Student: The target is the Mu-like prophage DNA circulation protein from Pseudomonadota.

Target sequence: MTTPNTGFYTAAHNTAEQLRNKAHKLTQLALAAINRKPPLMVREVPITGTIQQIAHEFYGDYKRADELLRLNPQIRYPNLIERGEWLNSYVK

Starting minibinder: SKSYKEEAYDILKGFTYDEVPFFIKLWEKLVKRLLKEGKEYDASVAYGIWNVMERVKEEKENQ

Backbone model:
């Protein structure tokens, strides 16, 4: 570029460019991770209920509830998990 | 080797206190979109980065 912008437009442009570059960097990291072999997938909780009920919904096996809890340390109340929440789970 | 979540953490540590909440909201929209499109694995990766963003936000709030 041979002609610089005005001082205001240059400052505003550089600020916006910094945010765009940060978004791009995180996006490229995500794409690189997606291209690796995945350990996990996200499933939406289909019913409000206990972690055992949700494990049954995901896997057909309520005994995998402990596994599901280990994958989701953010769960505060395993007896009341709301429909629409996102949980990490194994693919199979 | 270094996991993608560890790489995300190193990147996000350098963000300012005000920038992190912007990216949390952006990434929430990304995860929801990926789930609506049936891209559950892609959503899992994005969700992992979202969790790192929440960790970084909490750490900056404690500084």
């Amino acid at each position: 570029m041979t002609t610089p912008n005005t001082g205001f437009y240059t400052a505003a442009h550089n600020t916006a460019e910094q945010l765009r570059n940060k978004a791009h960097k995180l996006t490229q990291l995500a794409l690189a991770a997606i291209n690796r072999k995945p350990p996990l997938m996200v499933r939406e909780v289909p019913i409000t209920g206990t972690i055992q009920q949700i494990a049954h919904e995901f896997y057909g096996d309520y005994k995998r509830a402990d596994e599901l809890l280990r994958l989701n340390p953010q769960i505060r109340y395993p007896n009341l998990i709301e429909r629409g929440e996102w949980l990490n789970s194994y693919v199979k | 080797s270094k996991s993608y979540k560890e790489e995300a953490y190193d990147i996000l540590k350098g963000f300012t206190y005000d920038e992190v909440p912007f990216f949390i909201k952006l990434w929430e929209k990304l995860v929801k979109r990926l789930l609506k499109e049936g891209k559950e694995y892609d959503a899992s990766v994005a969700y992992g980065i979202w969790n790192v963003m929440e960790r970084v936000k909490e750490e900056k709030e404690n500084q």

Tutor: Every structure and outcome we discuss is a computed prediction, not a measurement.

Student: In the first step, binder Tyr41, Asp42 and Val45 all touch target Ile34, with Tyr41 also reaching Pro38 and Val45 reaching Ala30. Would you expect Y41V, D42I and V45Y to help the binder engage?

Tutor: No, they should hinder it. No reliable pose emerges, so the cause is unclear. The starting design remains the parent, the best so far, on which changes are made.

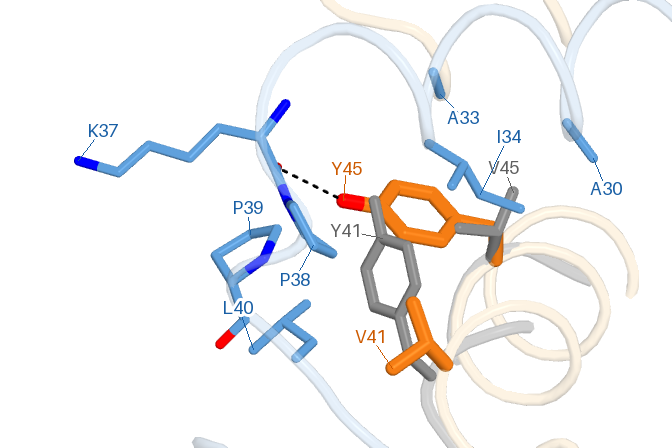
V45Y and Y41V near target Ala30, Ile34 and Pro38, with old side chains gray, new ones orange and target residues blue. Each close-up shows one of several predicted models, with close polar atoms joined by dashes; only those that persist from model to model count as bonds in the text.

Student: Binder Tyr4 rests on target Ala33, Phe15 on target Lys22 and Leu26, and Tyr41 on target Ile34 and Pro38. Suppose Y4L, F15E and Y41W are introduced. What happens to binding?

Tutor: It would probably weaken. The placement is uncertain, though putting a charge where a ring covers target Leu26 may contribute.

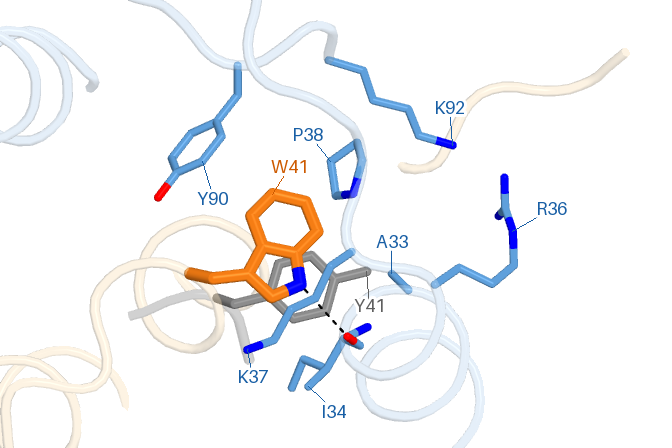
Y41W near target Ile34 and Pro38.

Student: Binder Leu35 lies against target Trp86. Does L35W improve the fit?

Tutor: Yes, predicted binding improves, and this becomes the parent. Trp35 makes no consistent target contact, so its contacts don't explain the gain.

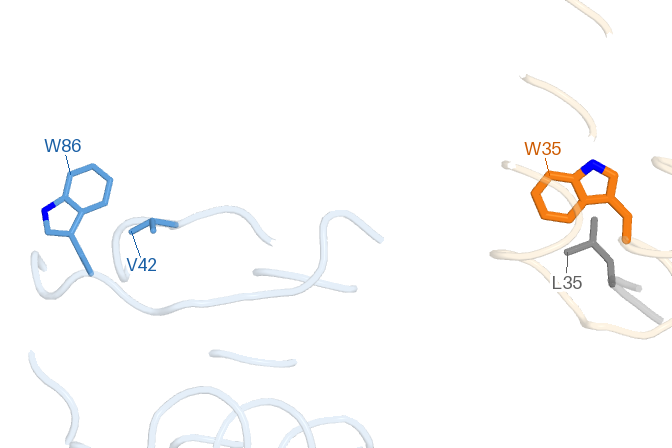
L35W with target Val42 and Trp86.

Student: Binder Phe15, in a loop, covers target Lys22 and Leu26. Which way does affinity move with F15G?

Tutor: Downward, in the prediction. Gly15 only grazes target Lys22. Binder Tyr4 picks up target Leu29, but that apparently cannot replace the ring's nonpolar surface.

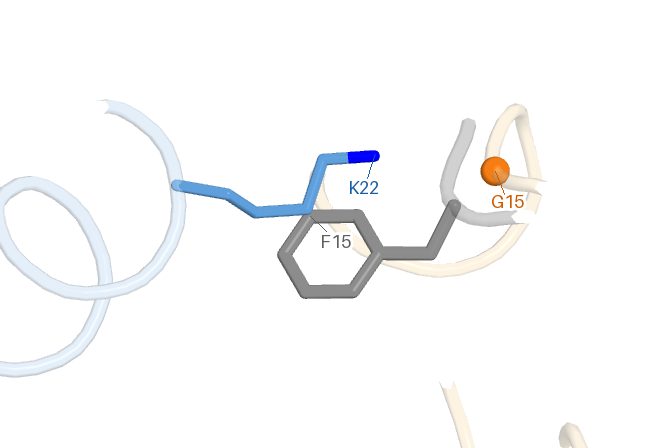
F15G beside target Lys22, with the old binder laid onto the new pose.

Student: Binder Val45, in the third helix, meets target Ala30 and Ile34. What would you expect V45H to do to binding?

Tutor: Probably weaken it greatly. There is no dependable pose, but a larger, polar ring plausibly suits this nonpolar patch poorly.

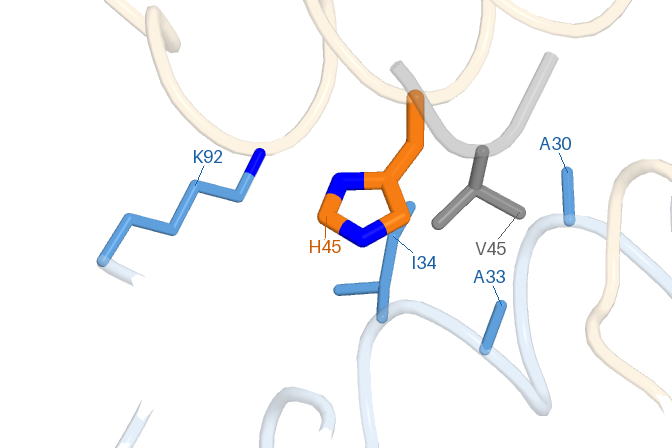
V45H near target Ala30, Ala33 and Ile34.

Student: Binder Ser44 has no consistent target contact in this parent. Would S44A help?

Tutor: No, predicted engagement seems unaffected. Ala44 finds no steady partner either, so the hydroxyl appears dispensable here. The parent stays.

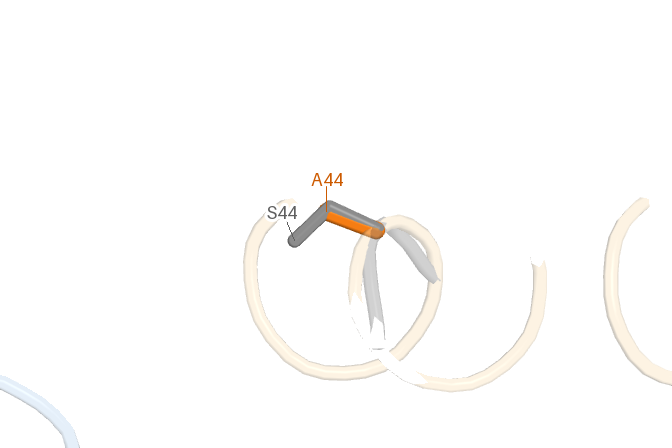
S44A, with the old binder laid onto the new pose and no target residue close enough to draw.

Student: Binder Trp27, in the second helix, leans on target Leu26. Suppose W27Y comes together with S44A.

Tutor: Binding would probably weaken sharply. Tyr27 still touches target Leu26, but the binder shifts: its Val45 gains target Ala33 and its Phe22 loses target Leu19. Since S44A alone is neutral, the smaller ring is the likely cause.

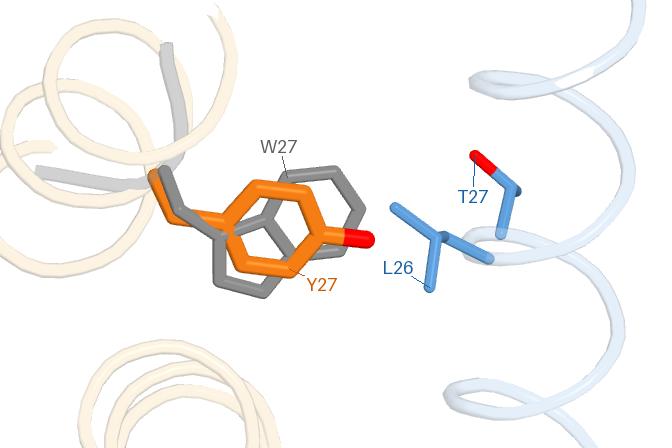
W27Y by target Leu26 and Thr27, with the old binder laid onto the new pose.

Student: In the parent, Trp27 touches target Leu26, Tyr41 touches target Ile34, Pro38 and Pro39, and Ser44 has no steady partner. Do W27Y, Y41N and S44A improve complementarity?

Tutor: No, modelled binding is far worse, with no trustworthy pose. Losing Trp27 is again a suspect, though this step alone cannot clear Y41N.

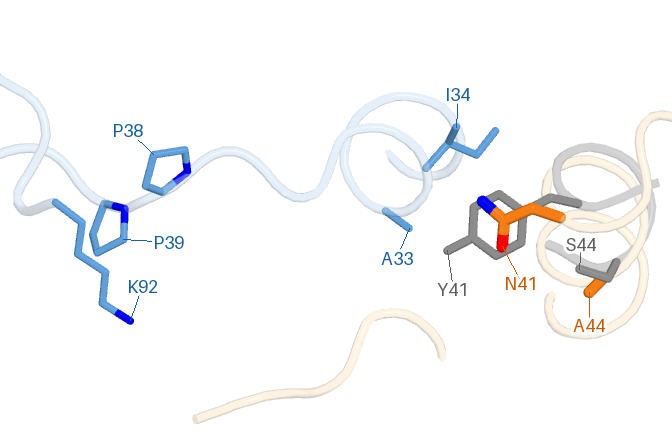
Y41N and S44A with target Ile34, Pro38 and Pro39.

Student: Binder Glu19 forms a salt bridge with target Lys22, while binder Tyr41 and Val45 share target Ile34. Where does affinity go with E19N, Y41F and V45A?

Tutor: Steeply downward, as computed. The binder cannot be placed reliably. Removing the charge and trimming the valine could both cost something, but their effects aren't separated.

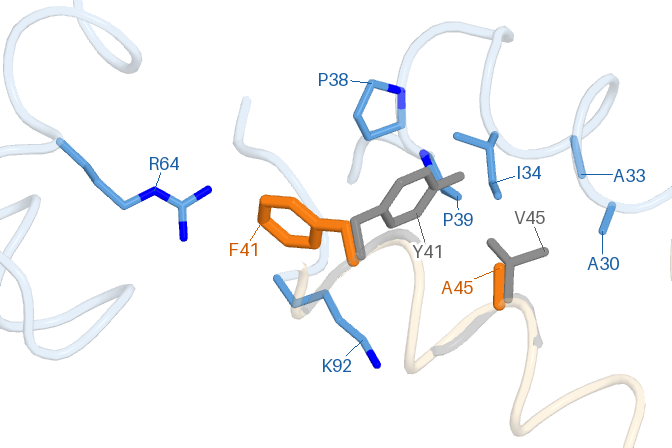
Y41F and V45A near target Ala30, Ile34 and Pro38, with the variant laid onto the earlier pose.

Student: What would you expect from just Y41N and S44A, replacing the ring on target Ile34, Pro38 and Pro39 and the unengaged serine?

Tutor: Probably no real change, so the parent stays. Asn41 merely brushes target Lys37, suggesting the tyrosine is dispensable. This also points to W27Y as the harmful change when it accompanies these two.

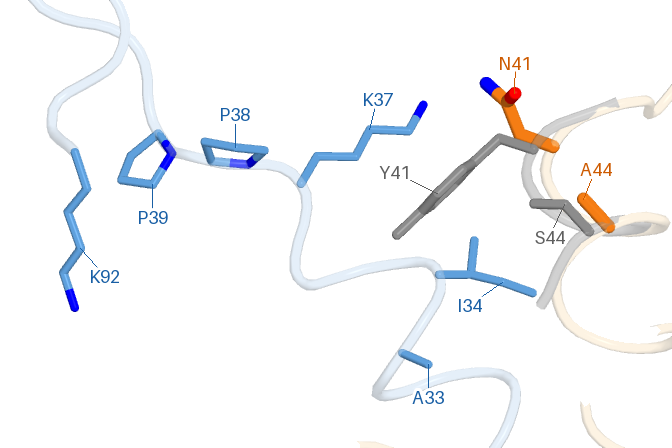
Y41N and S44A near target Ile34, Lys37 and Pro39.

Student: Binder Ile11, in the first helix, touches target Lys25 and Leu26. Would I11L help engagement?

Tutor: No, it seems unaffected in the prediction, and the change is dropped. Leu11 keeps both contacts, as a similar side chain might. Binder Tyr4 and Ala8 gain target Leu29, and binder Met53 gains target Leu26, without evident benefit.

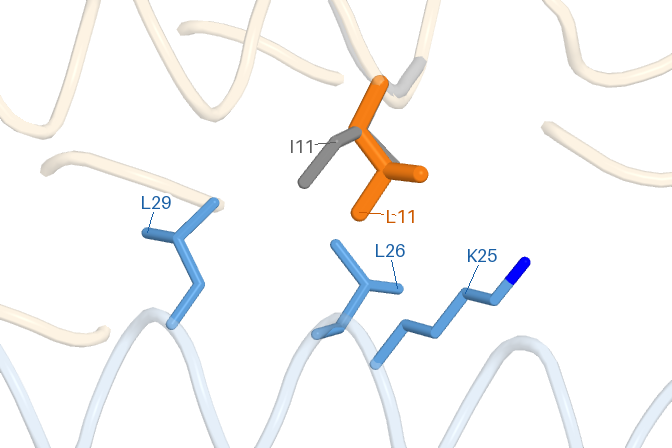
I11L with target Lys25, Leu26 and Leu29, the old binder laid onto the new pose.

Student: Binder Lys5 has no steady target contact, and Tyr41 lies on target Ile34, Pro38 and Pro39. Suppose K5L and Y41N are introduced.

Tutor: Binding would likely improve greatly, and this becomes the parent. Leu5 settles on target Leu71 and Pro73. Asn41 hydrogen-bonds to the backbone of target Ile34 and Leu40 and touches Pro39. Binder Tyr4, Trp35 and Glu40 gain target Leu40, Val42 and Met41, respectively. Asn41 brings no gain earlier, so perhaps the leucine's nonpolar anchor helps position its amide.

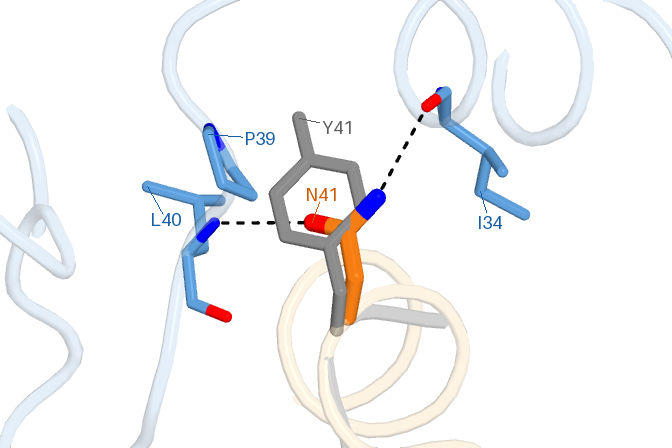
Y41N with target Ile34, Pro39 and Leu40, the old binder laid onto the new pose.

Student: Now binder Trp35 touches target Val42 and Trp86, and Glu40 touches target Met41. Binder Ser44 lies on target Leu40 and Met41, hydrogen-bonding to Val42's backbone and, through its own backbone, to Asn88. Do W35L, E40D and S44A improve the fit?

Tutor: Yes, predicted binding improves, and all three carry forward. Leu35 keeps target Trp86, Asp40 skims target Leu40 and Met41, and Ala44 keeps the serine's contacts except the bond to Val42. Binder Tyr4 loses target Leu40. These contacts don't explain the gain, though alanine's preference for helices might contribute.

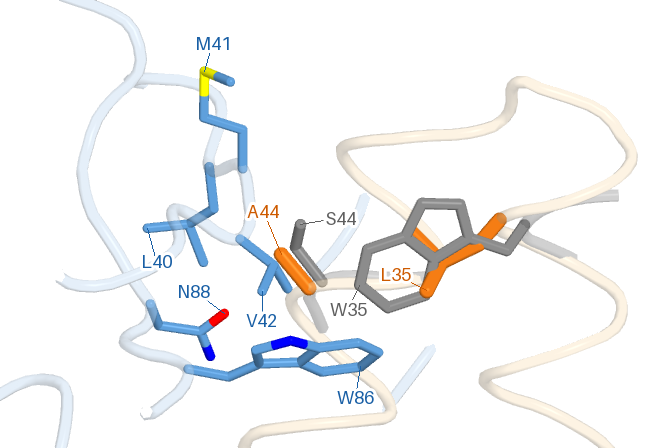
S44A and W35L with target Leu40, Met41, Val42, Trp86 and Asn88.

Student: Binder Phe23 spans target Leu19, Lys22, Ala23 and Leu26. Binder Ile49 meets target Ala30, and binder Arg55 lies against the like-charged target Arg76. Which way does affinity move with F23I, I49V and R55W?

Tutor: Far downward, by prediction. Ile23 keeps only target Ala23, Val49 hardly reaches target Leu26, and Trp55 rests on target Pro73 and Gln74. Despite some gains elsewhere, binder Glu19, Phe22 and Asn51 lose contacts with target Lys22, Leu19 and Gln74, respectively. Shrinking two nonpolar side chains may outweigh any relief from charge repulsion.

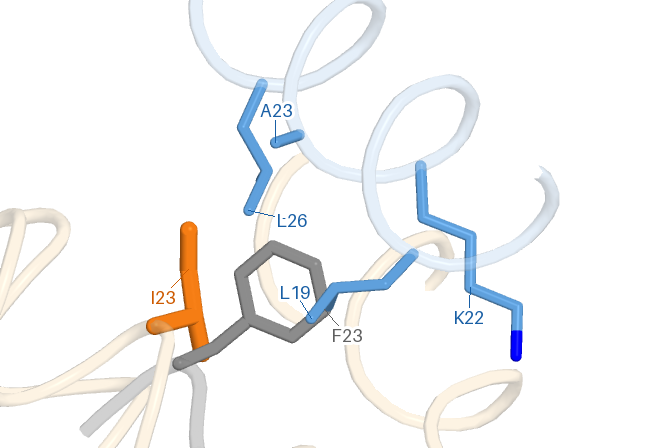
F23I with target Leu19, Lys22, Ala23 and Leu26.

Student: Binder Glu7 touches target Leu29 and pairs with Arg36. Binder Asp42 touches target Ile34, and binder Gly48 grazes target Asn88. What would you expect E7M, D42E and G48A to do?

Tutor: Probably weaken binding a great deal. Met7 keeps target Leu29 without the salt bridge, Glu42 keeps target Ile34, and Ala48 brushes target Leu71, Pro73 and Asn88. Binder Phe22 also loses target Leu19. The missing charge pair or crowding at position 48 could be responsible.

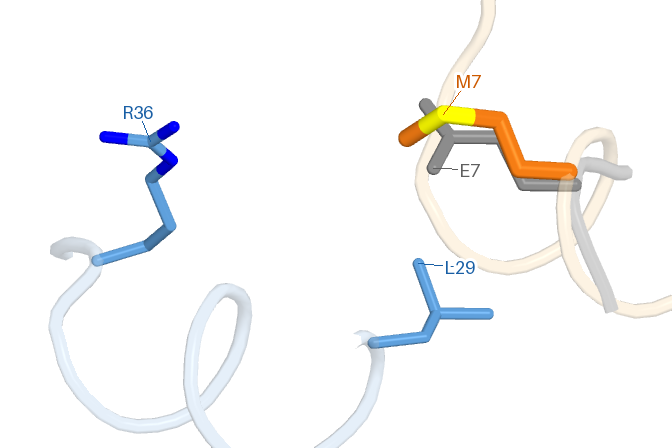
E7M with target Leu29 and Arg36.

Student: Binder Asp40 skims target Leu40 and Met41, Ala44 sits on both, and Asn41 bonds to the target backbone. Would D40E, N41Y and A44S help engagement?

Tutor: No, they should hinder it severely. Glu40 has no steady partner, Ser44 keeps alanine's contacts, and Tyr41 only grazes target Pro38 and Leu40. Losing the asparagine's hydrogen bonds is a plausible cause. Leu5 is still present, so it seems insufficient alone.

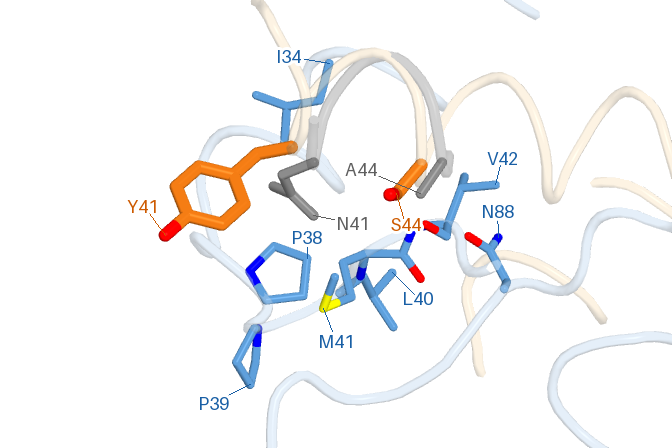
A44S and N41Y with target Ile34, Pro38, Leu40 and Met41.

Student: Binder Phe15 covers target Lys22 and Leu26, Phe22 touches target Leu19, and Ile49 touches target Ala30. Suppose F15S, F22L and I49H are introduced.

Tutor: Binding would probably weaken greatly. Ser15 hydrogen-bonds to target Lys22, Leu22 scarcely reaches target Leu19, and His49 meets target Leu26, Leu29 and Ala30. Polar groups likely substitute poorly on this nonpolar face, and the result fits the earlier losses on replacing Phe15.

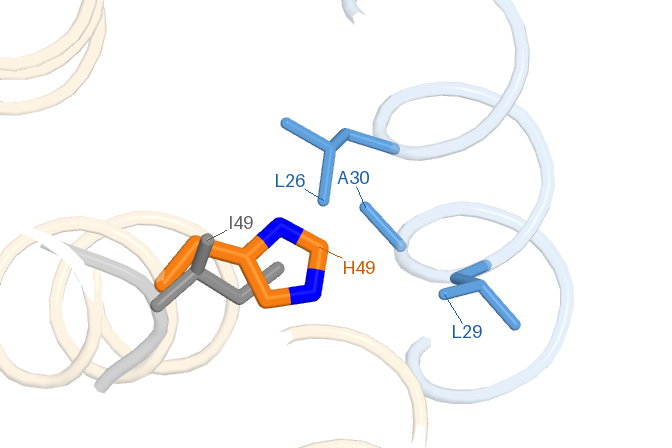
I49H with target Leu26, Leu29 and Ala30.

Student: Binder Val31 brushes target Trp86. Binder Tyr47 lies on target Val42, Trp86 and Leu87 and bonds to Trp86's backbone. Do V31P and Y47R improve complementarity?

Tutor: No, computed binding is much worse. Pro31 has no steady contact, Arg47 keeps the tyrosine's contacts except target Leu87, and binder Leu35 loses target Trp86. Proline may distort the second helix, but the arginine could share the blame.

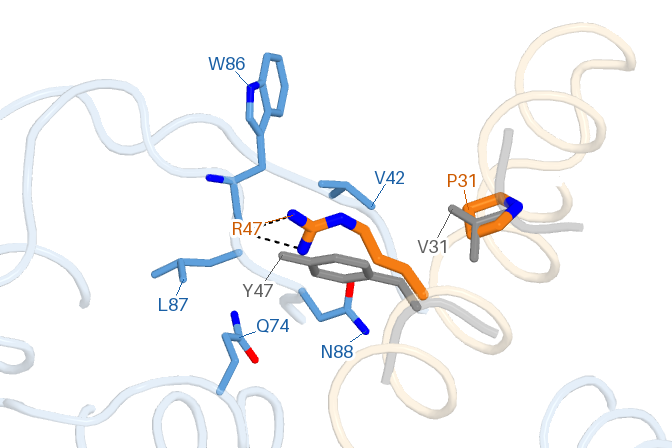
Y47R and V31P with target Val42, Trp86 and Leu87.

Student: Which design is best overall?

Tutor: The parent from step thirteen, predicted to bind far better than the start. It carries K5L, E40D, Y41N and S44A, with position 35 back to leucine.

Its sequence: SKSYLEEAYDILKGFTYDEVPFFIKLWEKLVKRLLKEGKDNDAAVAYGIWNVMERVKEEKENQ

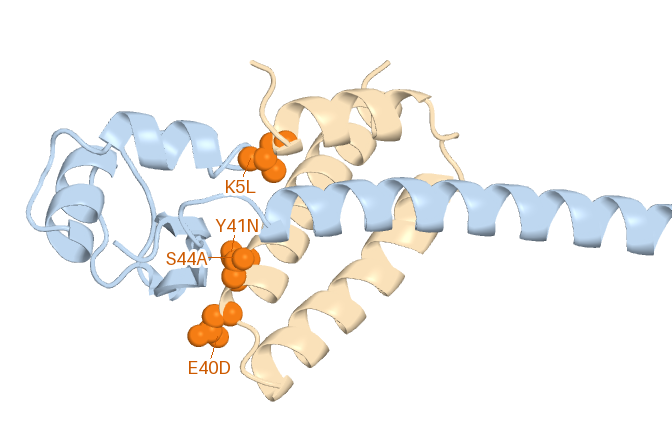
The whole final complex, target pale blue and binder pale orange, with side chains that differ from the start as orange spheres.

Student: What does this target want from a binder?

Tutor: The predictions favor nonpolar cover along the target helix from Leu19 to Ile34: aromatic binder Phe15, Phe23 and Trp27 around target Leu26, and aliphatic binder Val45 and Ile49 by target Ala30. Binder Glu7 and Glu19 add salt bridges to target Arg36 and Lys22.

Beyond that helix, they favor binder Leu5 on target Leu71 and Pro73 together with binder Asn41 bonding to the target backbone. A small residue at binder position 44 and the Tyr47 ring meet the target's strands.

They disfavor stripping Phe15, shrinking Trp27 or putting histidine at 45. Smaller side chains at 23 and 49, lost salt bridges and proline in the second helix also look unfavorable, though that evidence comes only from combined changes.